Changing a minibinder against an archaeal elongation factor 1-beta

How does a small protein grip a surface where greasy and charged side chains lie close together? Covering hydrocarbon is generally favorable, but taking water away from a charge is costly unless a partner replaces it. This site on elongation factor 1-beta from Candidatus Woesearchaeota archaeon poses that problem, with acidic helical residues beside strands of mixed character and a loop.

The target sequence, which may be one domain of the protein: MGKAYVIITLRIMPSSPEADLAHLQHHVDELVTKFAVKPGQFETKPFAFGLKALEVTFMMEESKGSTEPLEDDIKKIHDVENVEVTRIDRALG

The starting minibinder, 88 residues long: SYYGIKVSEKEKEIIRELLKEGKELEKKGDYYAAVKRVYERAAELLPKDSPLFKRIKEIYERYGSDPDEGFHKLVYAALRRFLERLLQ

A model of the two together, with the target as the first chain:
């Protein structure tokens, strides 16, 4: 019998244009891989005034209840100003 | 910051009321009702054209409005965290 899963996107906003997005992505990837059912998928999106946001999309069990522990861990990474949930969808399948 | 909706001190007081009302329903474990209550009170207290109200409405309509959906705890958590960030 299957478990219920959801697809989540987090937007990770660096504190300055000088932030090293590749190193940030590596740290986030490690945290997400431990939290989600499998590694997340990443995009970098332009945002404003030379800033770029890092977005990670991943699948988690609905019963996990919250992404807050992951968000808090990501916020502790150097050069992260904010983490925001931008997508919640039921996983099909 | 670069990223957020800017809120006035009046709007911050409204956000605190929304969080209080949502928490009352969260304590009962009724996450659908918590999200809905925050939306309904926001509609009463905020101008319909405010960026704050528009974001709360979007979250409710997109994720929170179907009582048969199973992820209302996640929706409430996302809504609560969004509101809390604006108080900082």
């Amino acid at each position: 019998m299957g478990k219920a899963y959801v697809i989540i996107t987090l937007r990770i906003m660096p504190s300055s244009p000088e932030a090293d997005l590749a190193h940030l992505q590596h740290h986030v990837d490690e945290l997400v891989t431990k939290f989600a059912v499998k590694p997340g998928q990443f995009e970098t999106k332009p945002f404003a005034f030379g800033l770029k946001a890092l977005e990670v999309t991943f699948m988690m069990e609905e019963s996990k209840g919250s992404t807050e522990p992951l968000e808090d861990d990501i916020k502790k990474i150097h050069d992260v100003e904010n983490v925001e949930v931008t997508r919640i969808d039921r996983a099909l399948g | 910051s670069y990223y957020g909706i800017k809120v006035s001190e009046k709007e911050k007081e409204i956000i605190r009321e929304l969080l209080k009302e949502g928490k009352e329903l969260e304590k009962k474990g009724d996450y659908y009702a918590a999200v809905k209550r925050v939306y309904e009170r926001a509609a009463e207290l905020l101008p319909k054209d405010s960026p704050l109200f528009k974001r709360i409405k979007e979250i409710y309509e997109r994720y929170g409005s179907d009582p048969d959906e199973g992820f209302h705890k996640l929706v409430y958590a996302a809504l609560r965290r969004f509101l809390e960030r604006l108080l900082q």

All structures and effects on binding described here come from computation, not from experiment. Each mutant is made from the best design so far, called the parent sequence, and is compared with it. Changes are always in the binder, and target residues are identified as such.

R81H changes an arginine in helix 4 that forms salt bridges with target E68, E71 and D72. The mutant is a far poorer predicted binder, and the model cannot place it reliably on the target. Histidine is shorter and mostly uncharged at neutral pH, so it probably leaves this acidic cluster without a partner.

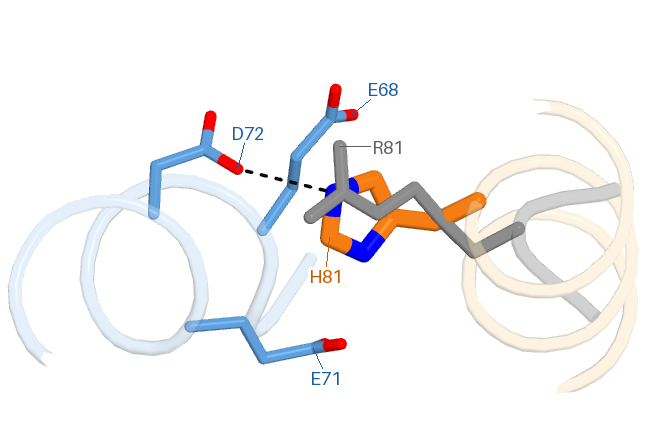
R81H beside target E68, E71 and D72, with the old side chain in gray, the new one in orange and target residues in blue. Here and below, any dashes link polar atoms that lie close in one sampled model; the text counts only contacts that most of the models share.

E69W replaces a helix 4 glutamate that pairs with target R90. This is expected to hurt binding greatly. No dependable bound structure emerges, so the cause could be the lost charge, the bulk of tryptophan, or both.

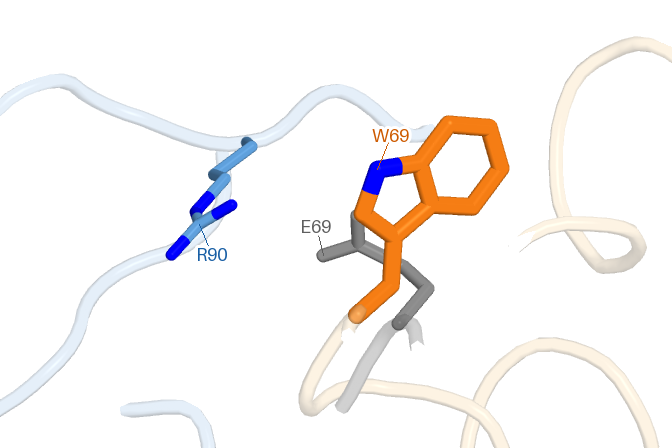
E69W with target R90.

S1T alters the serine at the start of the N-terminal loop, which rests against target E81 and hydrogen bonds to it. Predicted binding is reduced, and the binder's position becomes uncertain. Threonine keeps a hydroxyl, so its extra methyl group may be what fits poorly.

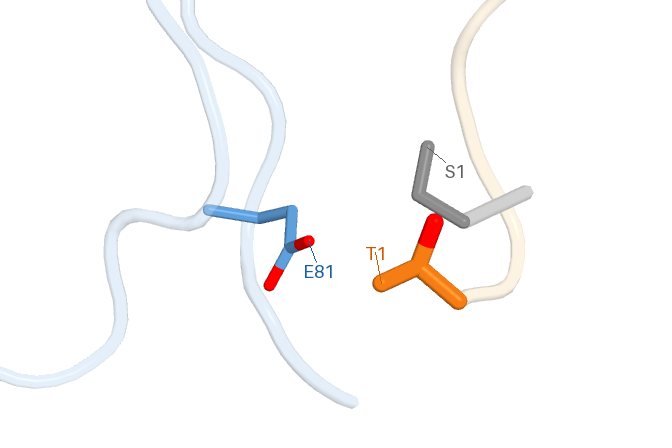
S1T with target E81.

L74I changes a helix 4 leucine lying against target V6, G65 and S66. The result is a better predicted binder and becomes the parent sequence. Isoleucine keeps target V6 and G65, gives up S66, and reaches M60, E62 and I88. Since the two side chains are isomers, the gain probably comes from shape, with branching nearer the backbone suiting this largely hydrophobic patch. Elsewhere, binder Y63 gains a hydrogen bond to the backbone of target I88, and binder D66 replaces E69 as the partner of target R90.

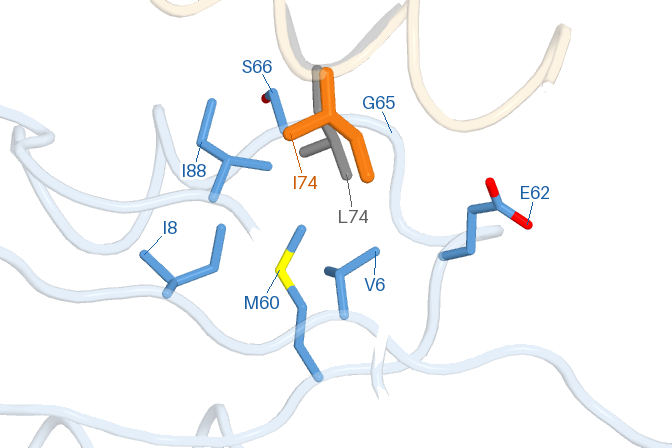
L74I among target V6, M60, E62, G65, S66 and I88.

V75T modifies the next residue in helix 4, a valine that only grazes target I88. By the model, this mutant is much less likely to bind, and it has no trustworthy placement. So light a contact does not explain the loss, though a hydroxyl in place of a methyl might disturb nonpolar packing or the helix itself.

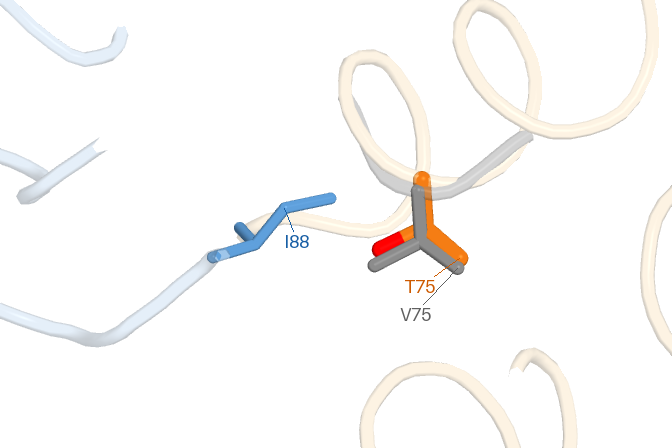
V75T with target I88.

F71Y, A77R and F82K arrive together in helix 4. Binder F71 lies across target V6, I88, D89 and R90, binder A77 brushes target G65 and S66, and binder F82 has no lasting contact. Predicted binding is improved, and all three changes are carried forward. Y71 keeps the old ring's contacts, R77 leans on target S66 and pairs with target E68, and K82 pairs with target E84 while hydrogen bonding to the backbone of target V85. Adding positive charges opposite acids is a plausible explanation, but no single change can be credited.

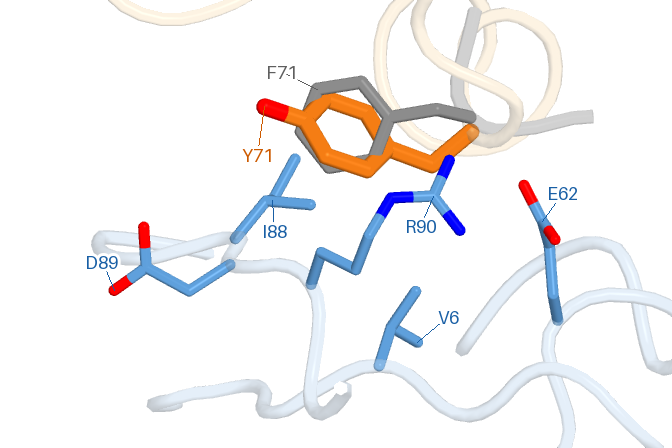
F71Y with target V6, E62, I88, D89 and R90.

R81K exchanges the arginine that now bridges to target E71 and D72 and lies on target E68, hydrogen bonding to its backbone. The change is expected to hurt. Lysine preserves the salt bridges but loses the contacts with target E68, and binder R55 parts from target E84. Positive charge seems to do only part of the job here, with arginine's broad, hydrogen-bonding guanidinium group supplying the rest.

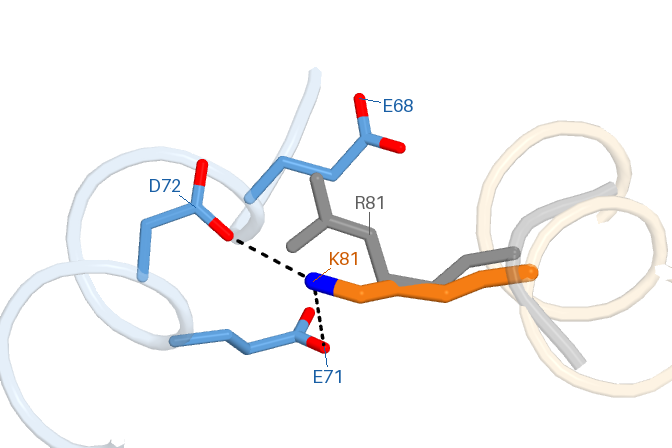
R81K with target E68, E71 and D72.

Y2W enlarges an N-terminal loop residue that makes only glancing contact with target S15. The model finds this mutant more likely to bind, so it becomes the parent sequence. The backbone of W2 hydrogen bonds to target E84, as does binder S1, while binder Y3 loses contacts with target P14 and L51 and binder R55 loses its bridge to target E84. Because the new bond comes from the backbone, tryptophan may act by repositioning the loop.

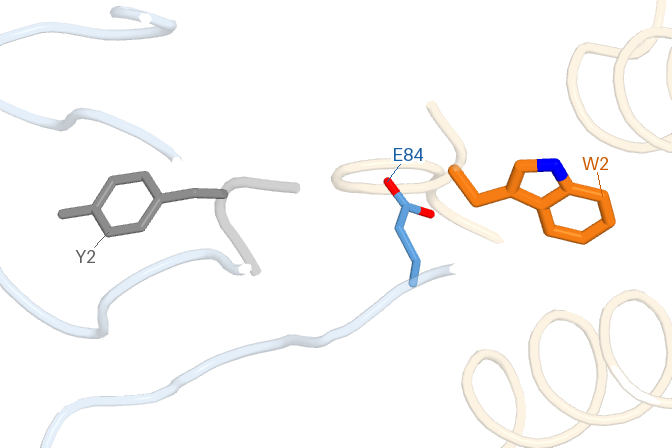
Y2W with target E84, the old binder laid onto the new pose.

I5L swaps isomers at a loop position with no persistent target contact. Predicted binding is essentially unchanged, and the parent sequence stays. Leucine does not engage the target either, and a salt bridge that appears between binder R80 and target E68 brings no evident benefit.

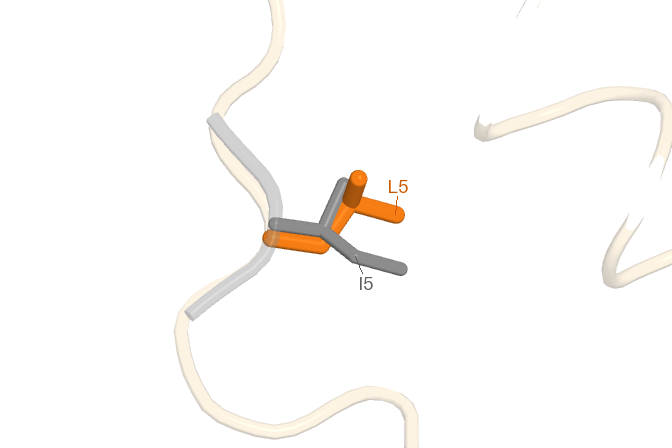
I5L, with no target residue near enough to draw.

R81E reverses the charge of the arginine that rests on target E68 and pairs with target E71 and D72. Predicted binding is sharply reduced, with no credible bound arrangement. Repulsion between the new carboxylate and the acidic cluster is the likely reason, consistent with lysine being the least damaging substitute tried here.

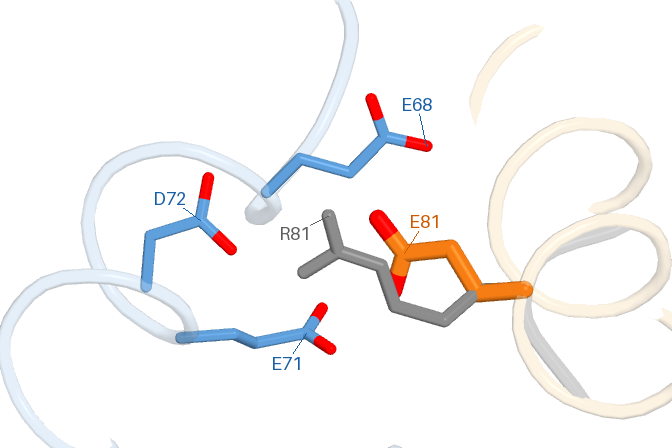
R81E with target E68, E71 and D72, the mutant laid onto the earlier design's pose.

E69D, K82G and R85A shorten three helix 4 side chains. These form salt bridges with target R90, E84 and E71 respectively, and K82 and R85 also hydrogen bond to the target backbone at V85 and V83. The combination is a much poorer predicted binder. None of the replacements keeps a steady hold on the target, probably for lack of reach or charge, and glycine may also loosen the helix. Their separate costs cannot be told apart.

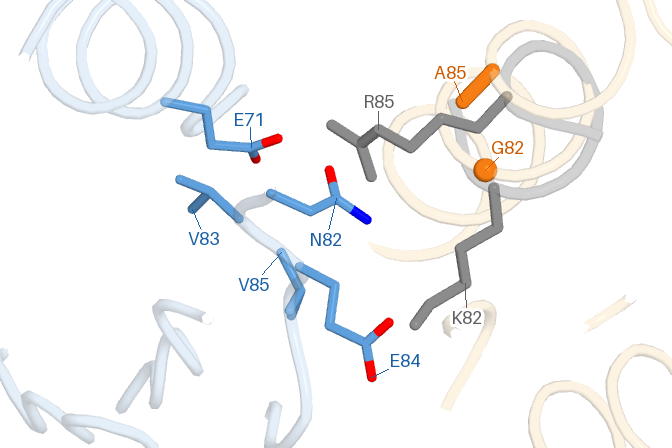
R85A and K82G with target E71, N82, V83, E84 and V85.

R77Y puts an aromatic ring in place of the helix 4 arginine that touches target S66 and pairs with target E68. It is expected to make little difference and is not kept. Tyrosine covers the same residues without the salt bridge, while binder R80 picks up target E68, which may compensate.

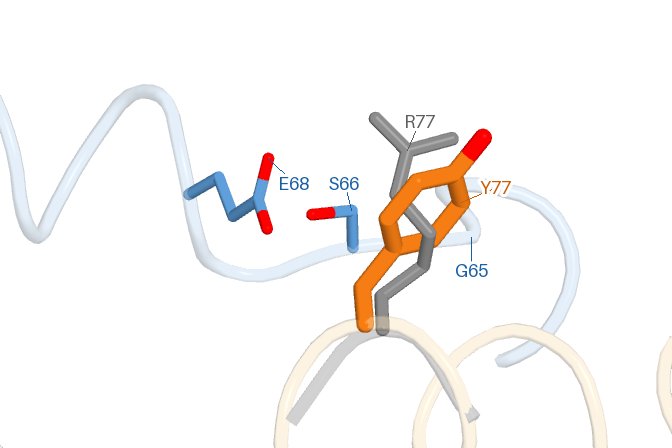
R77Y with target G65, S66 and E68.

Y3W, E69A and G70L span the N-terminal loop and helix 4. Binder Y3 sits against target M13 and F47, binder E69 pairs with target R90, and binder G70 skims target E62 and R90. This mutant is far less likely to bind, by the model, which finds no convincing complex. Crowding by the larger residues or loss of the acid could be responsible.

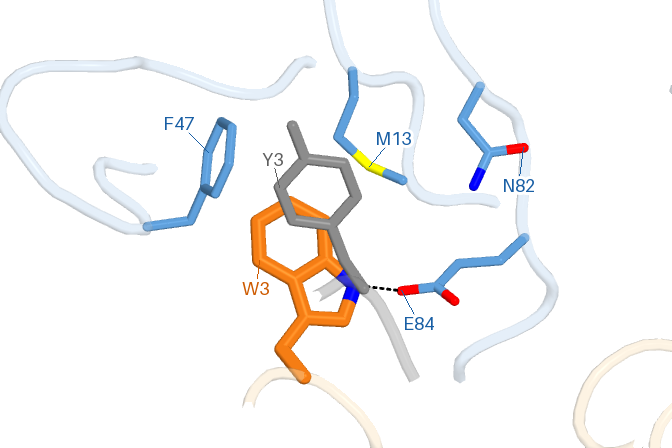
Y3W with target M13, F47, N82 and E84.

S1L replaces the terminal serine, now hydrogen bonded to target E84. The mutant is a poorer predicted binder. Leucine lies against target R11 and E84 but the hydrogen bond is gone, and binder R85 ends up near the like charge of target K75. Taken with S1T, this suggests that the position suits a residue both small and polar.

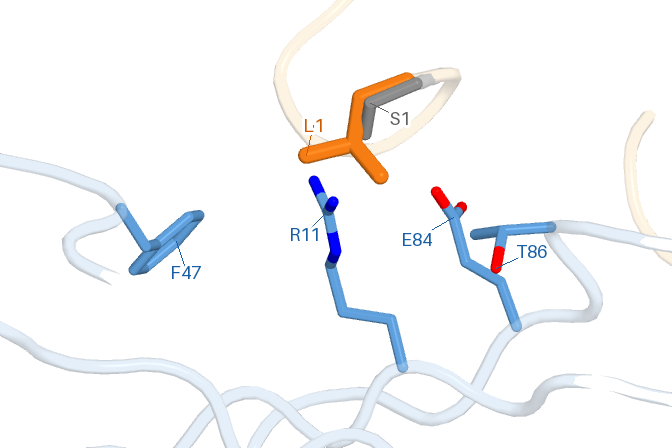
S1L with target R11, F47, E84 and T86.

W2E, Y3W and I74H change two loop residues and one in helix 4. The W2 backbone bonds to target E84, Y3 meets target M13 and F47, and I74 nestles among target V6, M60, G65 and I88. Together they are expected to hurt badly, and the binding geometry is left unresolved. An acid near target E84, a larger ring in the loop and a polar ring on the hydrophobic patch are all possible causes.

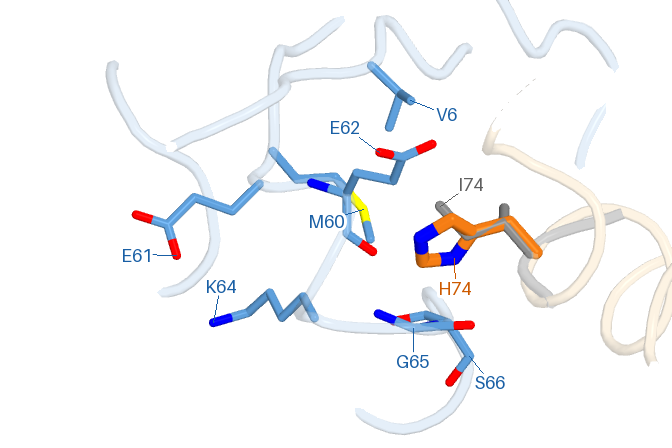
I74H with target V6, M60, E62, G65 and S66, the mutant laid onto the earlier design's pose.

H72Q alters a helix 4 histidine that has no stable contact with the target. Predicted binding is improved, and the change joins the parent sequence. Glutamine makes no such contact either, so its effect is presumably indirect. Binder Y63 regains its hydrogen bond to the backbone of target I88, and binder D66 its bridge to target R90, although binder I74 draws away from target I88 and binder R77 from target E68. These mixed shifts do not clearly explain the gain.

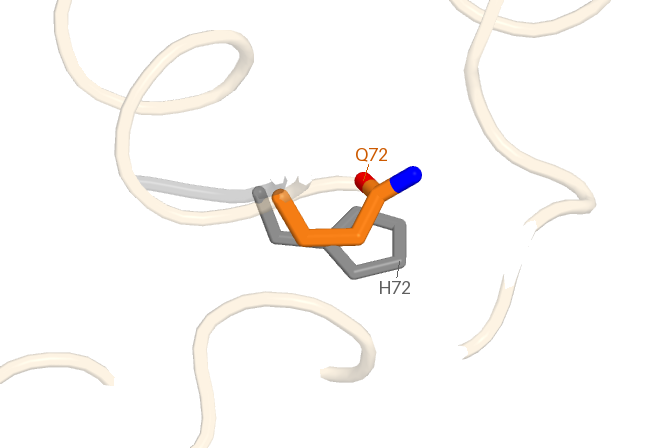
H72Q, with no target residue near enough to draw.

D66T removes the charge from a loop aspartate that lies against target R90 and pairs with it. The mutant is about as likely to bind, by the model, and the parent sequence is retained. Threonine still touches target R90, so this salt bridge appears dispensable, perhaps because binder D68 also pairs with that arginine.

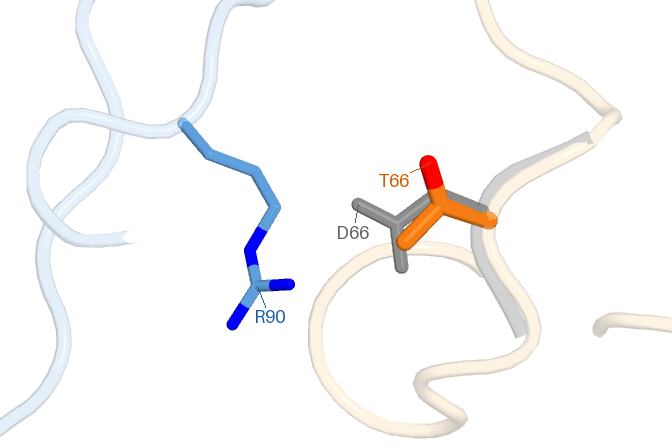
D66T with target R90.

Y3F, G70V and I74T again combine the N-terminal loop with helix 4. Binder Y3 now contacts target M13, E81 and N82 and hydrogen bonds to target E81 and E84. G70 hardly reaches target E62, and I74 rests on target V6, M60, E62 and G65. Predicted binding is reduced. F3 stays packed but loses the hydrogen bonds, V70 meets target E62, and T74 trades its packing for a hydrogen bond to the backbone of target G65. The new contacts apparently fail to repay those lost, though the blame cannot be divided.

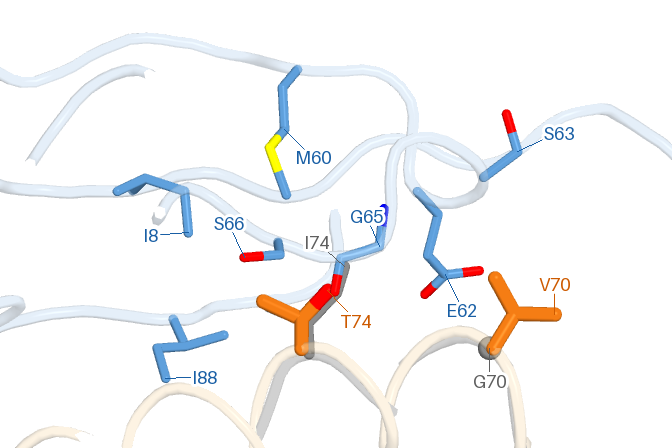
I74T and G70V with target I8, M60, E62, G65, S66 and I88.

Y71F, I74N and R77G all lie in helix 4. Y71 covers target V6, I88, D89 and R90 and hydrogen bonds to the backbone of target I88. I74 sits on target V6, M60, E62 and G65, and R77 touches target S66. The mutant is a far poorer predicted binder. F71 loses target V6 and that hydrogen bond, N74 bonds to the backbone of target E62 but leaves target M60, and G77 falls out of contact. Poorer hydrophobic coverage and a more flexible helix may both contribute.

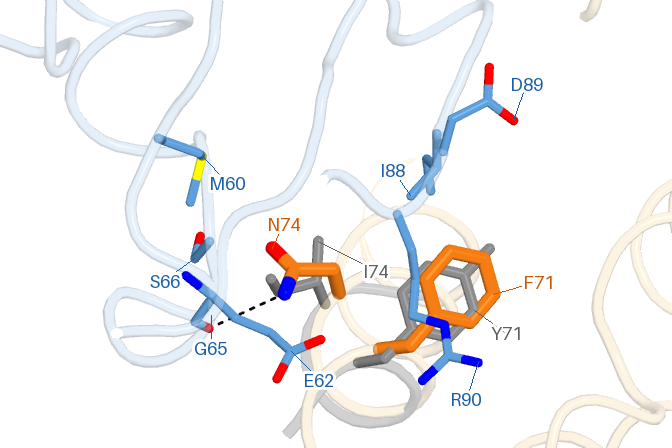
Y71F and I74N with target M60, E62, G65, I88, D89 and R90.

The best design overall carries Y2W, F71Y, H72Q, L74I, A77R and F82K. It is a far better predicted binder than the starting design, and its interface is modelled with confidence.

Its sequence: SWYGIKVSEKEKEIIRELLKEGKELEKKGDYYAAVKRVYERAAELLPKDSPLFKRIKEIYERYGSDPDEGYQKIVYRALRRKLERLLQ

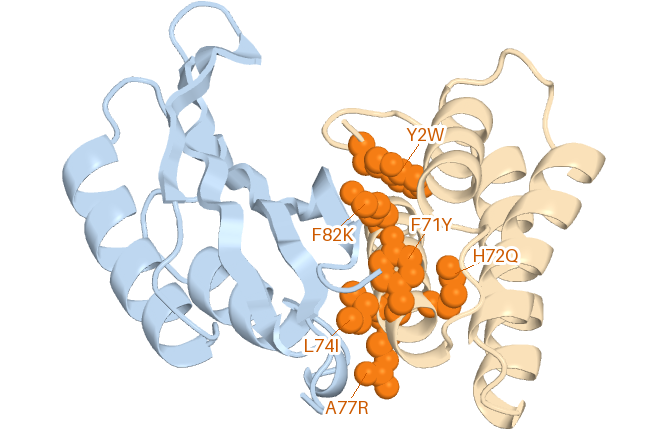
The whole final complex, with the target in pale blue, the binder in pale orange and side chains that differ from the start as orange spheres.

The predictions favor a binder whose helix 4 offers this target a hydrophobic center with charged flanks. At the center they favor an aromatic ring at position 71 over target V6, I88, D89 and R90, isoleucine at 74 against target V6 and M60, and valine at 75 beside target I88. Toward the target's acidic E68, E71 and D72 they favor long, positive side chains, most clearly arginine at 81, accompanied by R80 and R85. Lysine at 82 reaches the backbone of target V85, while position 77 accepts arginine or tyrosine. On the other flank, binder acids face target R90, though the one at 66 can be spared.

In the N-terminal loop, the predictions favor serine at 1 and tryptophan at 2, which hydrogen bond to target E84, alongside a tyrosine at 3 that lies on target M13 and bonds to target E81. They also favor glutamine at 72, despite its lack of direct contact. They argue against removing or reversing the charge at 81, threonine at 75, tryptophan at 69 and larger residues at 1. Polar residues at 74 and truncations at 82 and 85 also look best avoided, although that evidence comes only from mutants with several changes.